Target, the Bacilli transcription repressor NadR: MKKILGDTRRQLILKWLKESDKPISGNQLASKTNVSRQVIVQDISLLKAGNEPIMATPQGYIYAQETSYTGERRVIAVKHTKEQAAEELNILVDYGVSVIDVIVDHPIYGEITASLHLKNRFDVEKFVRKLQTTGATMLSGLTDGTHLHTIEADTKEQLEQAINALDKAGFLI

Starting binder, a 69-residue minibinder: SAEDARIRSLTIEELKIAMAYTIIAIKGHEPRPTMTEEEYRRAESYLRKLAAQLERELREAAREARRNQ

In silico complex, binder last:
């Protein structure tokens, strides 16, 4: 099987949309990548199907998530057992920190980012339950490895306090 | 198989989550073995199946988008 999530062209498109404060037209993307407009439409469709918040406007494509940033963000590296997942996530949300995603890297499949958007203990409970029922639990007995989270809070102080609490609990790398 | 049917029922978001946490488990094993060899091979097989299904779902979504042009 070939790489699914590591296609260089789609990653470049995503990067450019995230960096731009203005729409980028399909023609501009086609020119920048040296492919047809039809290939760009396919690439955008694939990115949207992967839950990237890309919107079409009359002036081109935009990445909605960048226009909605309103706080402090940090990427943290963590390690914990599967059984400790709720504890780690609850520490974060208890300090008013949102868990935006989980990021892992694989030598074959590339970087995989899965959106979480956990804001409170109820969100964490639903996520852990869903994780237990969606097939991740079919790996029962498996231990944790290192992974990254993008976290977000209204203030830098909230992030620092949450990170310190994770460190004291032994979850931070 | 039952596993294959479960994988086919997952949404794109569920597939990405399942892949991420399968990769986390595999990485946890590699520096210091924490599972049996059979468990490790099963995790790698599961990851390959998830990746294949995600590719199919994304390709199908792209094809459907083109038909609406």
């Amino acid at each position: 099987m070939k790489k699914i999530l590591g296609d260089t062209r789609r990653q470049l498109i995503l990067k450019w949309l995230k960096e731009s404060d203005k729409p980028i037209s399909g023609n501009q993307l086609a020119s920048k990548t040296n492919v047809s407009r039809q290939v760009i439409v396919q690439d955008i469709s694939l990115l949207k199907a992967g839950n990237e918040p890309i919107m079409a406007t009359p002036q081109g494509y935009i990445y909605a998530q960048e226009t909605s940033y309103t706080g402090e963000r940090r990427v943290i590296a963590v390690k914990h057992t599967k059984e400790q997942a709720a504890e780690e996530l609850n520490i974060l949300v208890d300090y008013g920190v949102s868990v935006i995603d989980v990021i892992v890297d694989h030598p074959i499949y590339g970087e995989i980012t899965a959106s979480l958007h956990l804001k409170n203990r109820f969100d964490v409970e639903k996520f852990v339950r869903k994780l237990q029922t969606t097939g991740a639990t079919m790996l029962s007995g498996l231990t944790d490895g290192t992974h990254l989270h993008t976290i977000e809070a209204d203030t830098k102080e909230q992030l620092e306090q949450a990170i310190n609490a994770l460190d004291k609990a032994g979850f931070l790398i | 198989s039952a596993e294959d049917a479960r994988i086919r029922s997952l949404t794109i978001e569920e597939l990405k989550i399942a892949m991420a946490y399968t990769i986390i488990a595999i990485k946890g094993h590699e520096p210091r073995p924490t599972m049996t060899e059979e468990e490790y091979r099963r995790a790698e097989s599961y990851l390959r199946k998830l990746a294949a299904q995600l590719e199919r779902e994304l390709r199908e979504a792209a094809r459907e988008a083109r038909r609406n042009q």

The site on NadR combines strand residues such as Val102, Val104 and Ala114, a helix bearing Phe127, Lys130 and Leu131, and loops carrying His106, Tyr109 and Leu139 through Thr146. The binder meets it mainly with its second helix, supported by its third. Nothing here is measured: every structure and every effect on binding is a computed prediction. Each variant is built on, and compared with, the best design so far, called the template.

## Variant 1: positions 6 and 55

Problem: What happens to predicted affinity when the binder gets isoleucine in place of Arg6 and arginine in place of Glu55?

Solution: It holds about steady, and the template stays. In the first helix, Arg6 hydrogen-bonds to the backbone of target Thr133, whereas Ile6 only grazes target Thr134. Position 55 loses a faint touch on target Ile4, and the pose shifts. Neither old contact appears essential.

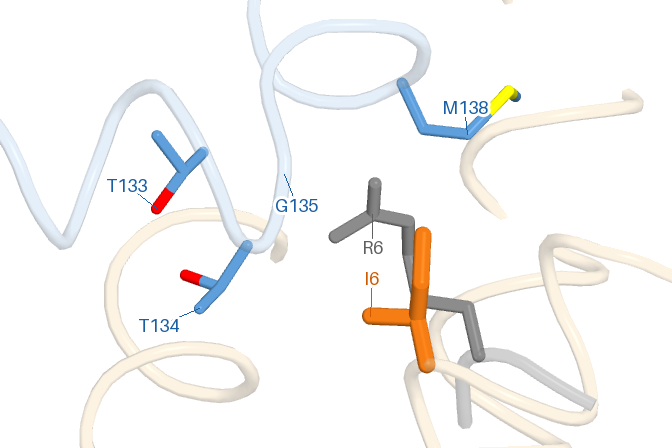
Isoleucine in place of Arg6 near target Thr133 and Thr134, with the old side chain gray, the new one orange and target residues blue. Dashes in these pictures mark polar contacts in a single prediction; the text follows the consensus of the predictions, so the two can differ.

## Variant 2: positions 46 and 54

Problem: Would a variant with tryptophan in place of Tyr46 and glutamine in place of Leu54 bind less well than the template?

Solution: Yes, it is predicted to bind far less well, and is dropped. No reliable pose emerges. Tyr46, in the third helix, rests on target Gly135 and Met138, where a larger ring may not fit. Leu54 has no stable target contact but could support the binder's fold.

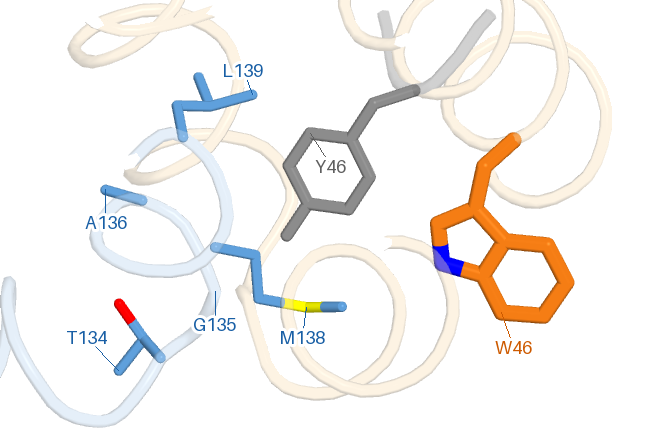
Tryptophan in place of Tyr46, overlaid on the template's pose near target Gly135 and Met138.

## Variant 3: positions 30 and 48

Problem: I'm worried that lysine in place of Glu30 and glutamate in place of Arg48 might wreck binding. Should I be?

Solution: No, predicted binding is about the same, so the template stays. Position 30 makes no lasting target contact with either residue. Arg48 brushes target Met1 and Tyr109, and Glu48 only Tyr109. These charge reversals probably lie too far toward the edge to matter.

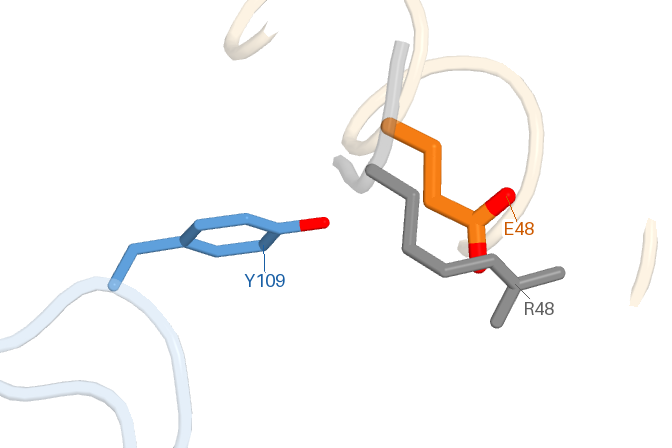
Glutamate in place of Arg48, beside target Tyr109.

## Variant 4: positions 17 and 27

Problem: Would alanine in place of Ile17 and arginine in place of Lys27 make the binder better?

Solution: Probably not; the prediction looks unchanged, and neither is kept. Ala17 retains isoleucine's contact with target Phe127 but not Ala114. Arg27 keeps lysine's hydrogen bond to the backbone of target Asp105 and adds one to that of Thr146. The pose shifts, settling binder Ala20 against target Val104, so gains and losses may cancel.

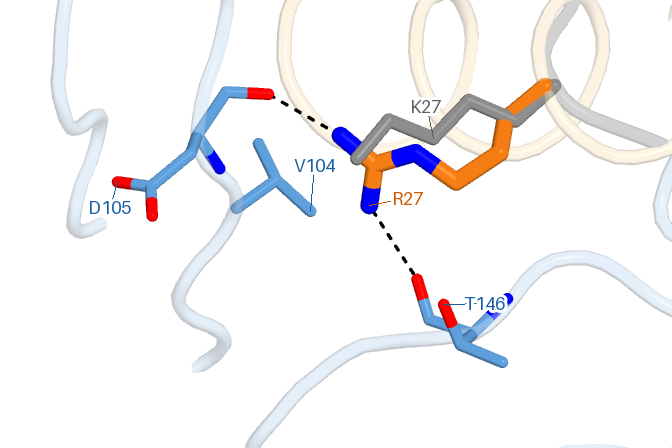
Arginine in place of Lys27 near target Asp105 and Thr146, with the template overlaid on the new pose.

## Variant 5: positions 20 and 47

Problem: Is the interaction likely to be reinforced by serine in place of Ala20 and lysine in place of Leu47?

Solution: No, it is predicted to be severely undermined, and the template stays. The variant finds no convincing pose. Ala20 lightly touches target Val102, Val104 and Ile112, while Leu47 lies against target His106 and Tyr109. Burying a hydroxyl or a charge at these spots could be costly.

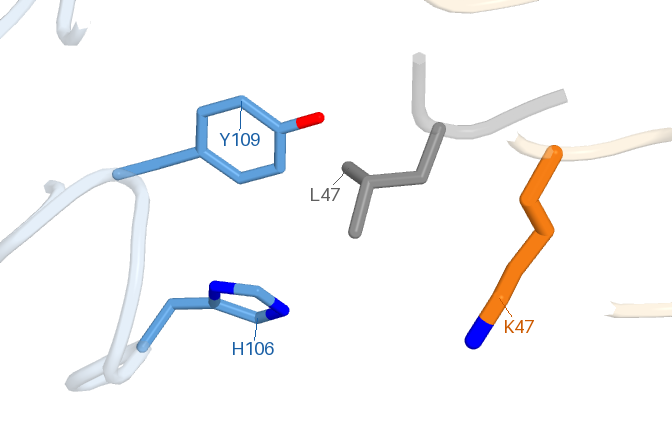
Lysine in place of Leu47, overlaid on the template's pose near target His106 and Tyr109.

## Variant 6: positions 39 and 62

Problem: I'm curious whether aspartate in place of Glu39 and glycine in place of Ala62 leave the target bound more firmly.

Solution: No, about as firmly in the model, so neither is adopted. Glu39 skims target Ser140 and Leu142, and the shorter Asp39 skims Leu139 and Ser140. Gly62 gives up alanine's packing on target Leu46, which suggests that this end of the third helix contributes little.

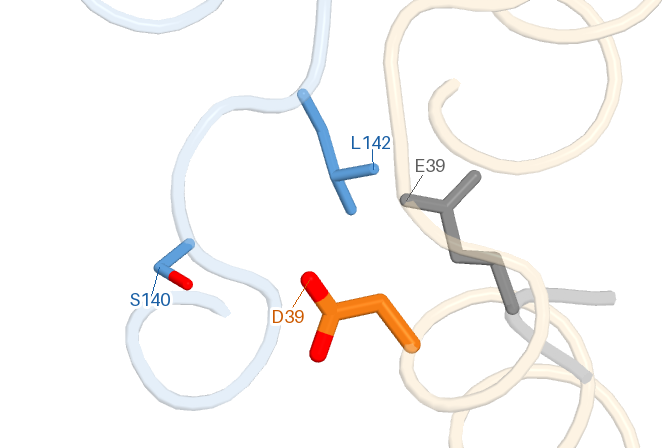
Aspartate in place of Glu39, near target Ser140 and Leu142.

## Variant 7: positions 14 and 58

Problem: What happens to predicted affinity with arginine in place of Glu14 and isoleucine in place of Leu58?

Solution: It falls sharply, and the template stays. No pose can be trusted. Glu14 forms a salt bridge with target Lys130, which arginine would be expected to repel. Leu58 only grazes target Leu46, Ala49 and Gly50, though isoleucine's branching could also unsettle the helix.

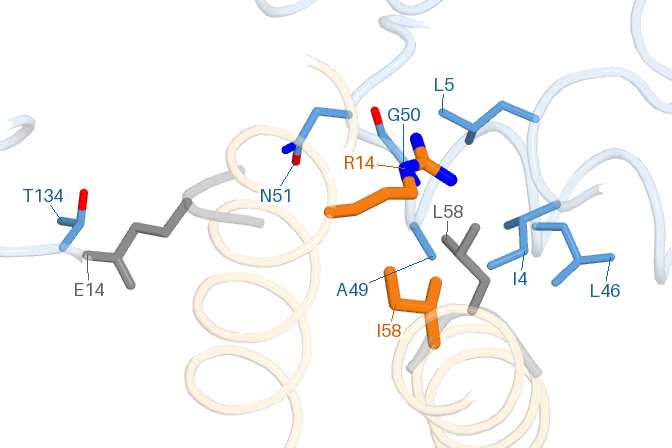
Arginine in place of Glu14 and isoleucine in place of Leu58, overlaid on the template's pose near target Leu46, Gly50 and Thr134.

## Variant 8: positions 14 and 23

Problem: Would a variant with aspartate in place of Glu14 and leucine in place of Ile23 bind less well?

Solution: Yes, less well by prediction, so it is set aside. Asp14 preserves the salt bridge to target Lys130. Leu23 still meets target Val104 and His106 and adds Ile112, but binder Met19 loses target Tyr109 and binder Leu47 loses target His106. Leucine's different shape may disturb its neighbours.

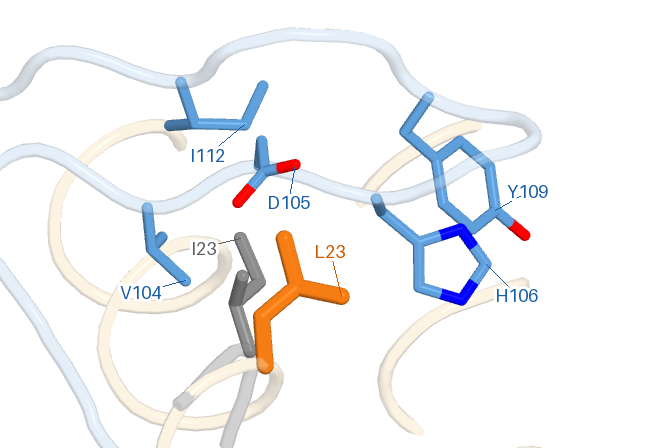
Leucine in place of Ile23, among target Val104, His106, Tyr109 and Ile112.

## Variant 9: positions 23 and 59

Problem: Should I worry that leucine in place of Ile23 and phenylalanine in place of Arg59 might wreck binding?

Solution: Yes, binding is predicted to worsen, and the template stays. Phe59 loses arginine's faint contact with target Leu46. Leu23 keeps target Val104 and His106, but the pose shifts and binder Leu47 again parts from His106. The repetition casts suspicion on Leu23, although it is never tested alone.

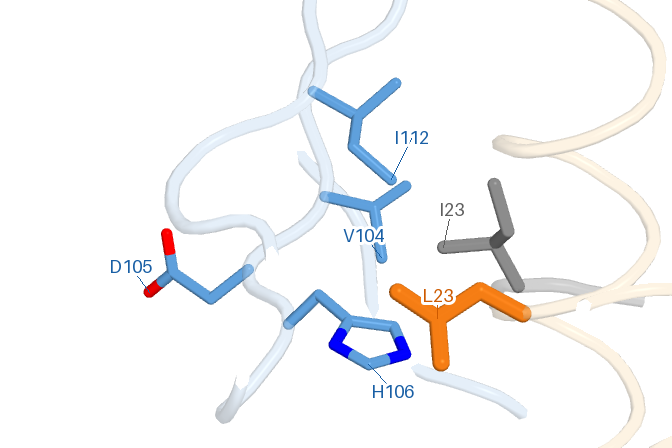
Leucine in place of Ile23, beside target Val104 and His106.

## Variant 10: positions 27 and 31

Problem: Would arginine in place of Lys27 and glutamate in place of Pro31 make the binder better?

Solution: Probably, yes; the predicted gain is large, and this becomes the template. Arg27 maintains the hydrogen bond to the backbone of target Asp105. Pro31, at the end of the second helix, has no steady target contact, whereas Glu31 forms a salt bridge with target Lys79. That charge pair is a plausible explanation, though Arg27 may share the credit.

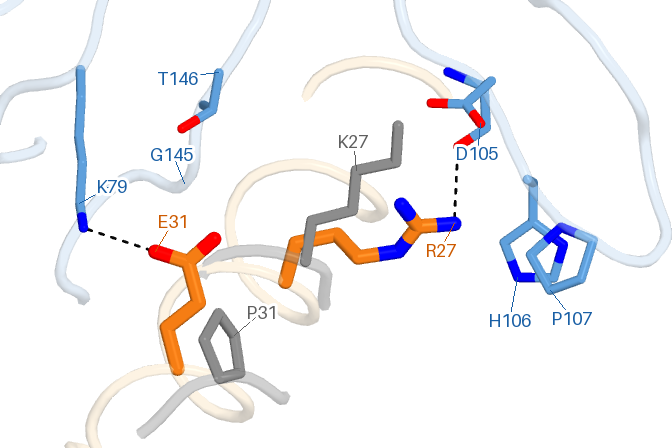
Arginine in place of Lys27 and glutamate in place of Pro31, near target Lys79, Asp105 and Thr146.

## Variant 11: positions 21 and 24

Problem: Is the interaction likely to be reinforced by isoleucine in place of Tyr21 and valine in place of Ile24?

Solution: No, it is predicted to weaken, and both are discarded. Tyr21 spans target Val102, Phe127 and Leu131, while Ile21 reaches only Leu131. Val24 keeps target Gly145 and His147 but loses Val104, Asp144 and the backbone hydrogen bond to Gly145. Binder Ala20 gains target Val104, yet the smaller side chains seem to underfill this hydrophobic surface.

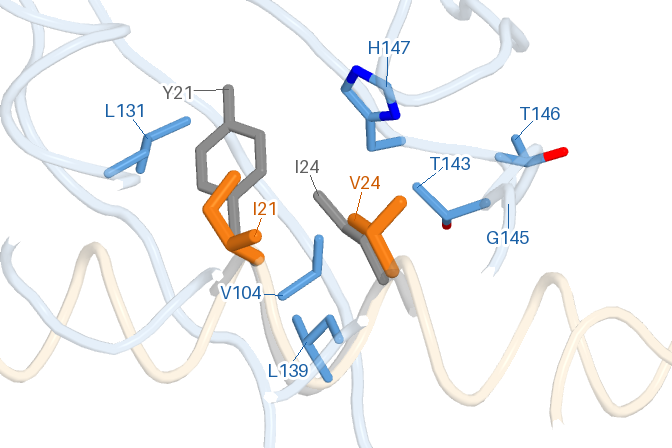
Valine in place of Ile24 and isoleucine in place of Tyr21, near target Val104, Leu131, Gly145 and His147.

## Variant 12: positions 32 and 34

Problem: I'd appreciate your insight: do glutamate in place of Arg32 and serine in place of Thr34 leave the target bound more firmly?

Solution: Yes, more firmly in the model, and this becomes the template. Both lie in the loop after the second helix. Arg32 has no stable target contact, but Glu32 forms a salt bridge with target Lys79. Thr34 merely brushes target Leu142 and Thr143, whereas Ser34 nestles against Leu142 and hydrogen-bonds to its backbone. Binder Ala43 also gains target Leu139. Matched charge and a closer loop may both help.

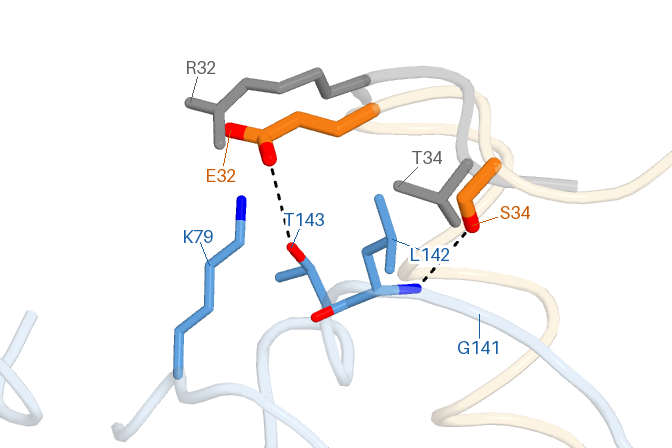
Serine in place of Thr34 and glutamate in place of Arg32, near target Lys79 and Leu142.

## Variant 13: positions 3 and 25

Problem: What happens to predicted affinity with leucine in place of Glu3 and leucine in place of Ala25?

Solution: It falls, and the template stays. Leu3 loses glutamate's light touch on target Met138. Leu25 adds target Leu142 to alanine's contact with Leu139, but binder Glu32 loses its salt bridge to target Lys79. The added bulk may displace the binder's loop.

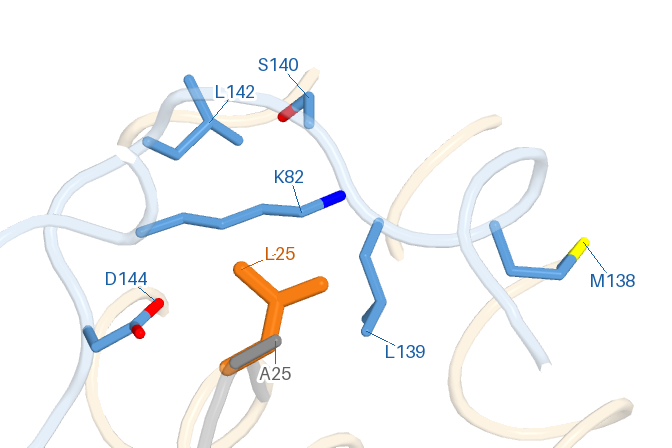
Leucine in place of Ala25, near target Leu139 and Leu142.

## Variant 14: positions 21 and 22

Problem: Would a variant with glutamine in place of Tyr21 and valine in place of Thr22 bind less well?

Solution: Yes, it is expected to, and it is dropped. Gln21 retains target Leu131 but loses Val102 and Phe127. Thr22 sits against target Leu139, whereas Val22 only skims it and Ala136. The pose shifts, and a new hydrogen bond from binder Glu13 to the backbone of target Ser115 apparently cannot replace the lost packing.

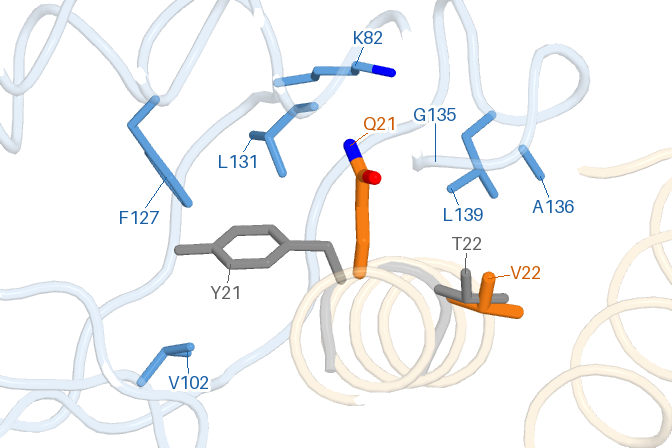
Glutamine in place of Tyr21 and valine in place of Thr22, near target Val102, Phe127, Leu131 and Leu139.

## Variant 15: positions 17 and 24

Problem: I'm worried that asparagine in place of Ile17 and valine in place of Ile24 might wreck binding. Should I be?

Solution: Yes, binding is predicted to worsen, so the template stays. In a shifted pose, Asn17 keeps target Ala114 and hydrogen-bonds to the backbone of Ser115, but leaves Phe127. Val24 holds the backbone bond to target Gly145 this time, yet again misses Val104. Reduced hydrophobic contact is the likely cost.

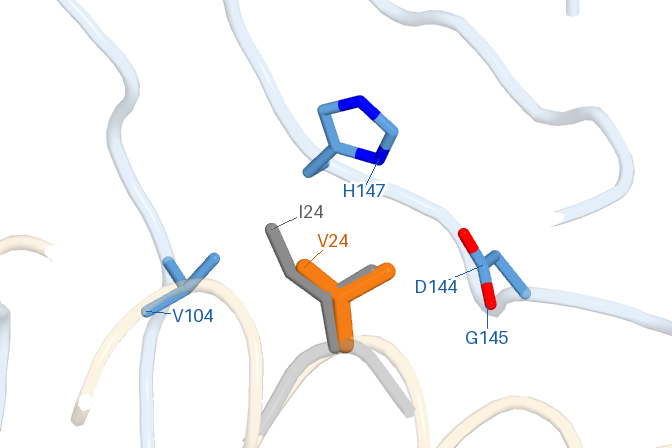
Valine in place of Ile24 near target Val104, Gly145 and His147, with the template overlaid on the new pose.

## Variant 16: positions 23 and 24

Problem: Would methionine in place of Ile23 and phenylalanine in place of Ile24 make the binder better?

Solution: Probably not; the prediction looks far worse, and neither is kept. Met23 extends its packing to target Asp105 and Ile112, and binder Met19 also reaches Ile112. However, Phe24 loses target Asp144 and the backbone bond to Gly145, and binder Glu32 separates from target Lys79. The larger residues may prop the partners apart.

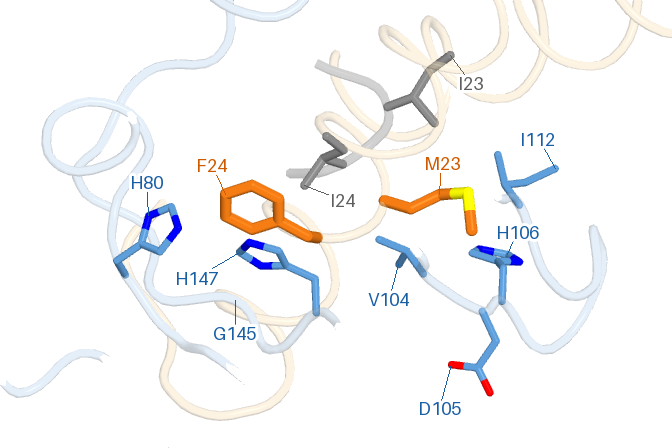
Phenylalanine in place of Ile24 and methionine in place of Ile23, near target Val104, His106, Gly145 and His147.

## Variant 17: positions 20 and 21

Problem: Is the interaction likely to be reinforced by serine in place of Ala20 and asparagine in place of Tyr21?

Solution: No, it is predicted to suffer badly, and the template stays. No dependable pose is found. Ala20 and Tyr21 face nonpolar target residues, including Val102, Val104 and Phe127, which small polar side chains would probably cover poorly.

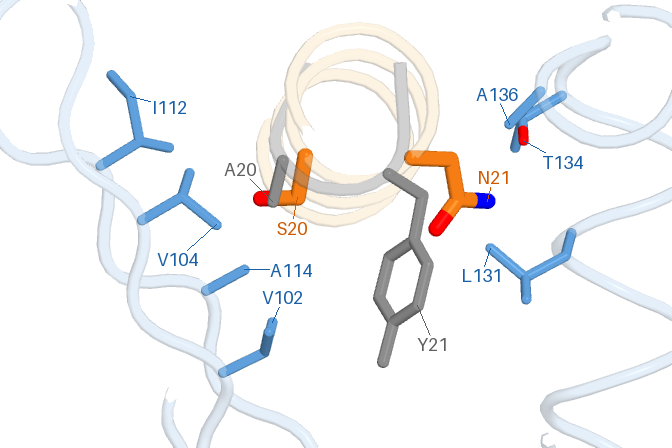
Asparagine in place of Tyr21 and serine in place of Ala20, overlaid on the template's pose near target Val102, Val104 and Leu131.

## What the target wants

The best design overall is variant 12: SAEDARIRSLTIEELKIAMAYTIIAIRGHEEEPSMTEEEYRRAESYLRKLAAQLERELREAAREARRNQ

It carries Arg27, Glu31, Glu32 and Ser34, has a confidently modelled interface, and is predicted to bind far better than the starting design.

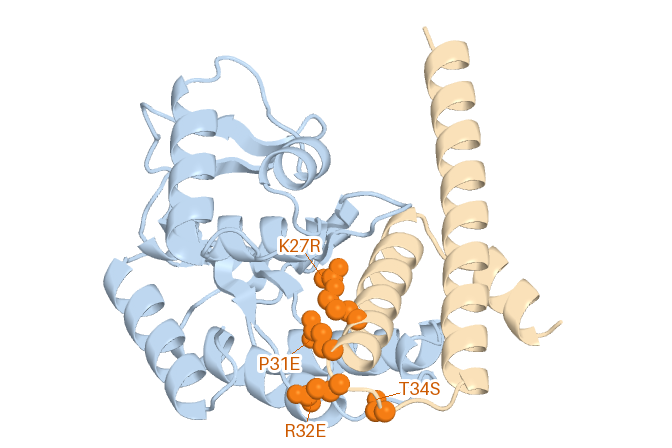
The final complex, with the target pale blue, the binder pale orange and the substituted side chains as orange spheres.

Substitutions come in pairs, so preferences at single positions are inferences. The predictions favor a closely fitted, largely hydrophobic second helix. Binder Tyr21 covers target Val102, Phe127 and Leu131 with its ring. Binder Ile23 fits target Val104 and His106, while Ile24 fits Val104 and bonds backbone to backbone with Gly145. Position 17 seems to need a nonpolar side chain facing target Phe127, and positions 20 and 25 look best as alanine. From the third helix, binder Tyr46 rests on target Gly135, and Leu47 on His106 and Tyr109.

At the rim, the predictions favor acids at binder positions 31 and 32 facing target Lys79, serine at 34 against the backbone of target Leu142, and arginine at 27 reaching the backbone of target Asp105 and Thr146. They disfavor polar residues in the hydrophobic centre, shrinking Tyr21 or Ile24, extra bulk at positions 23 to 25 or 46, and possibly a positive charge facing target Lys130. Added contacts are not predicted to help when they cost those already holding the binder in place.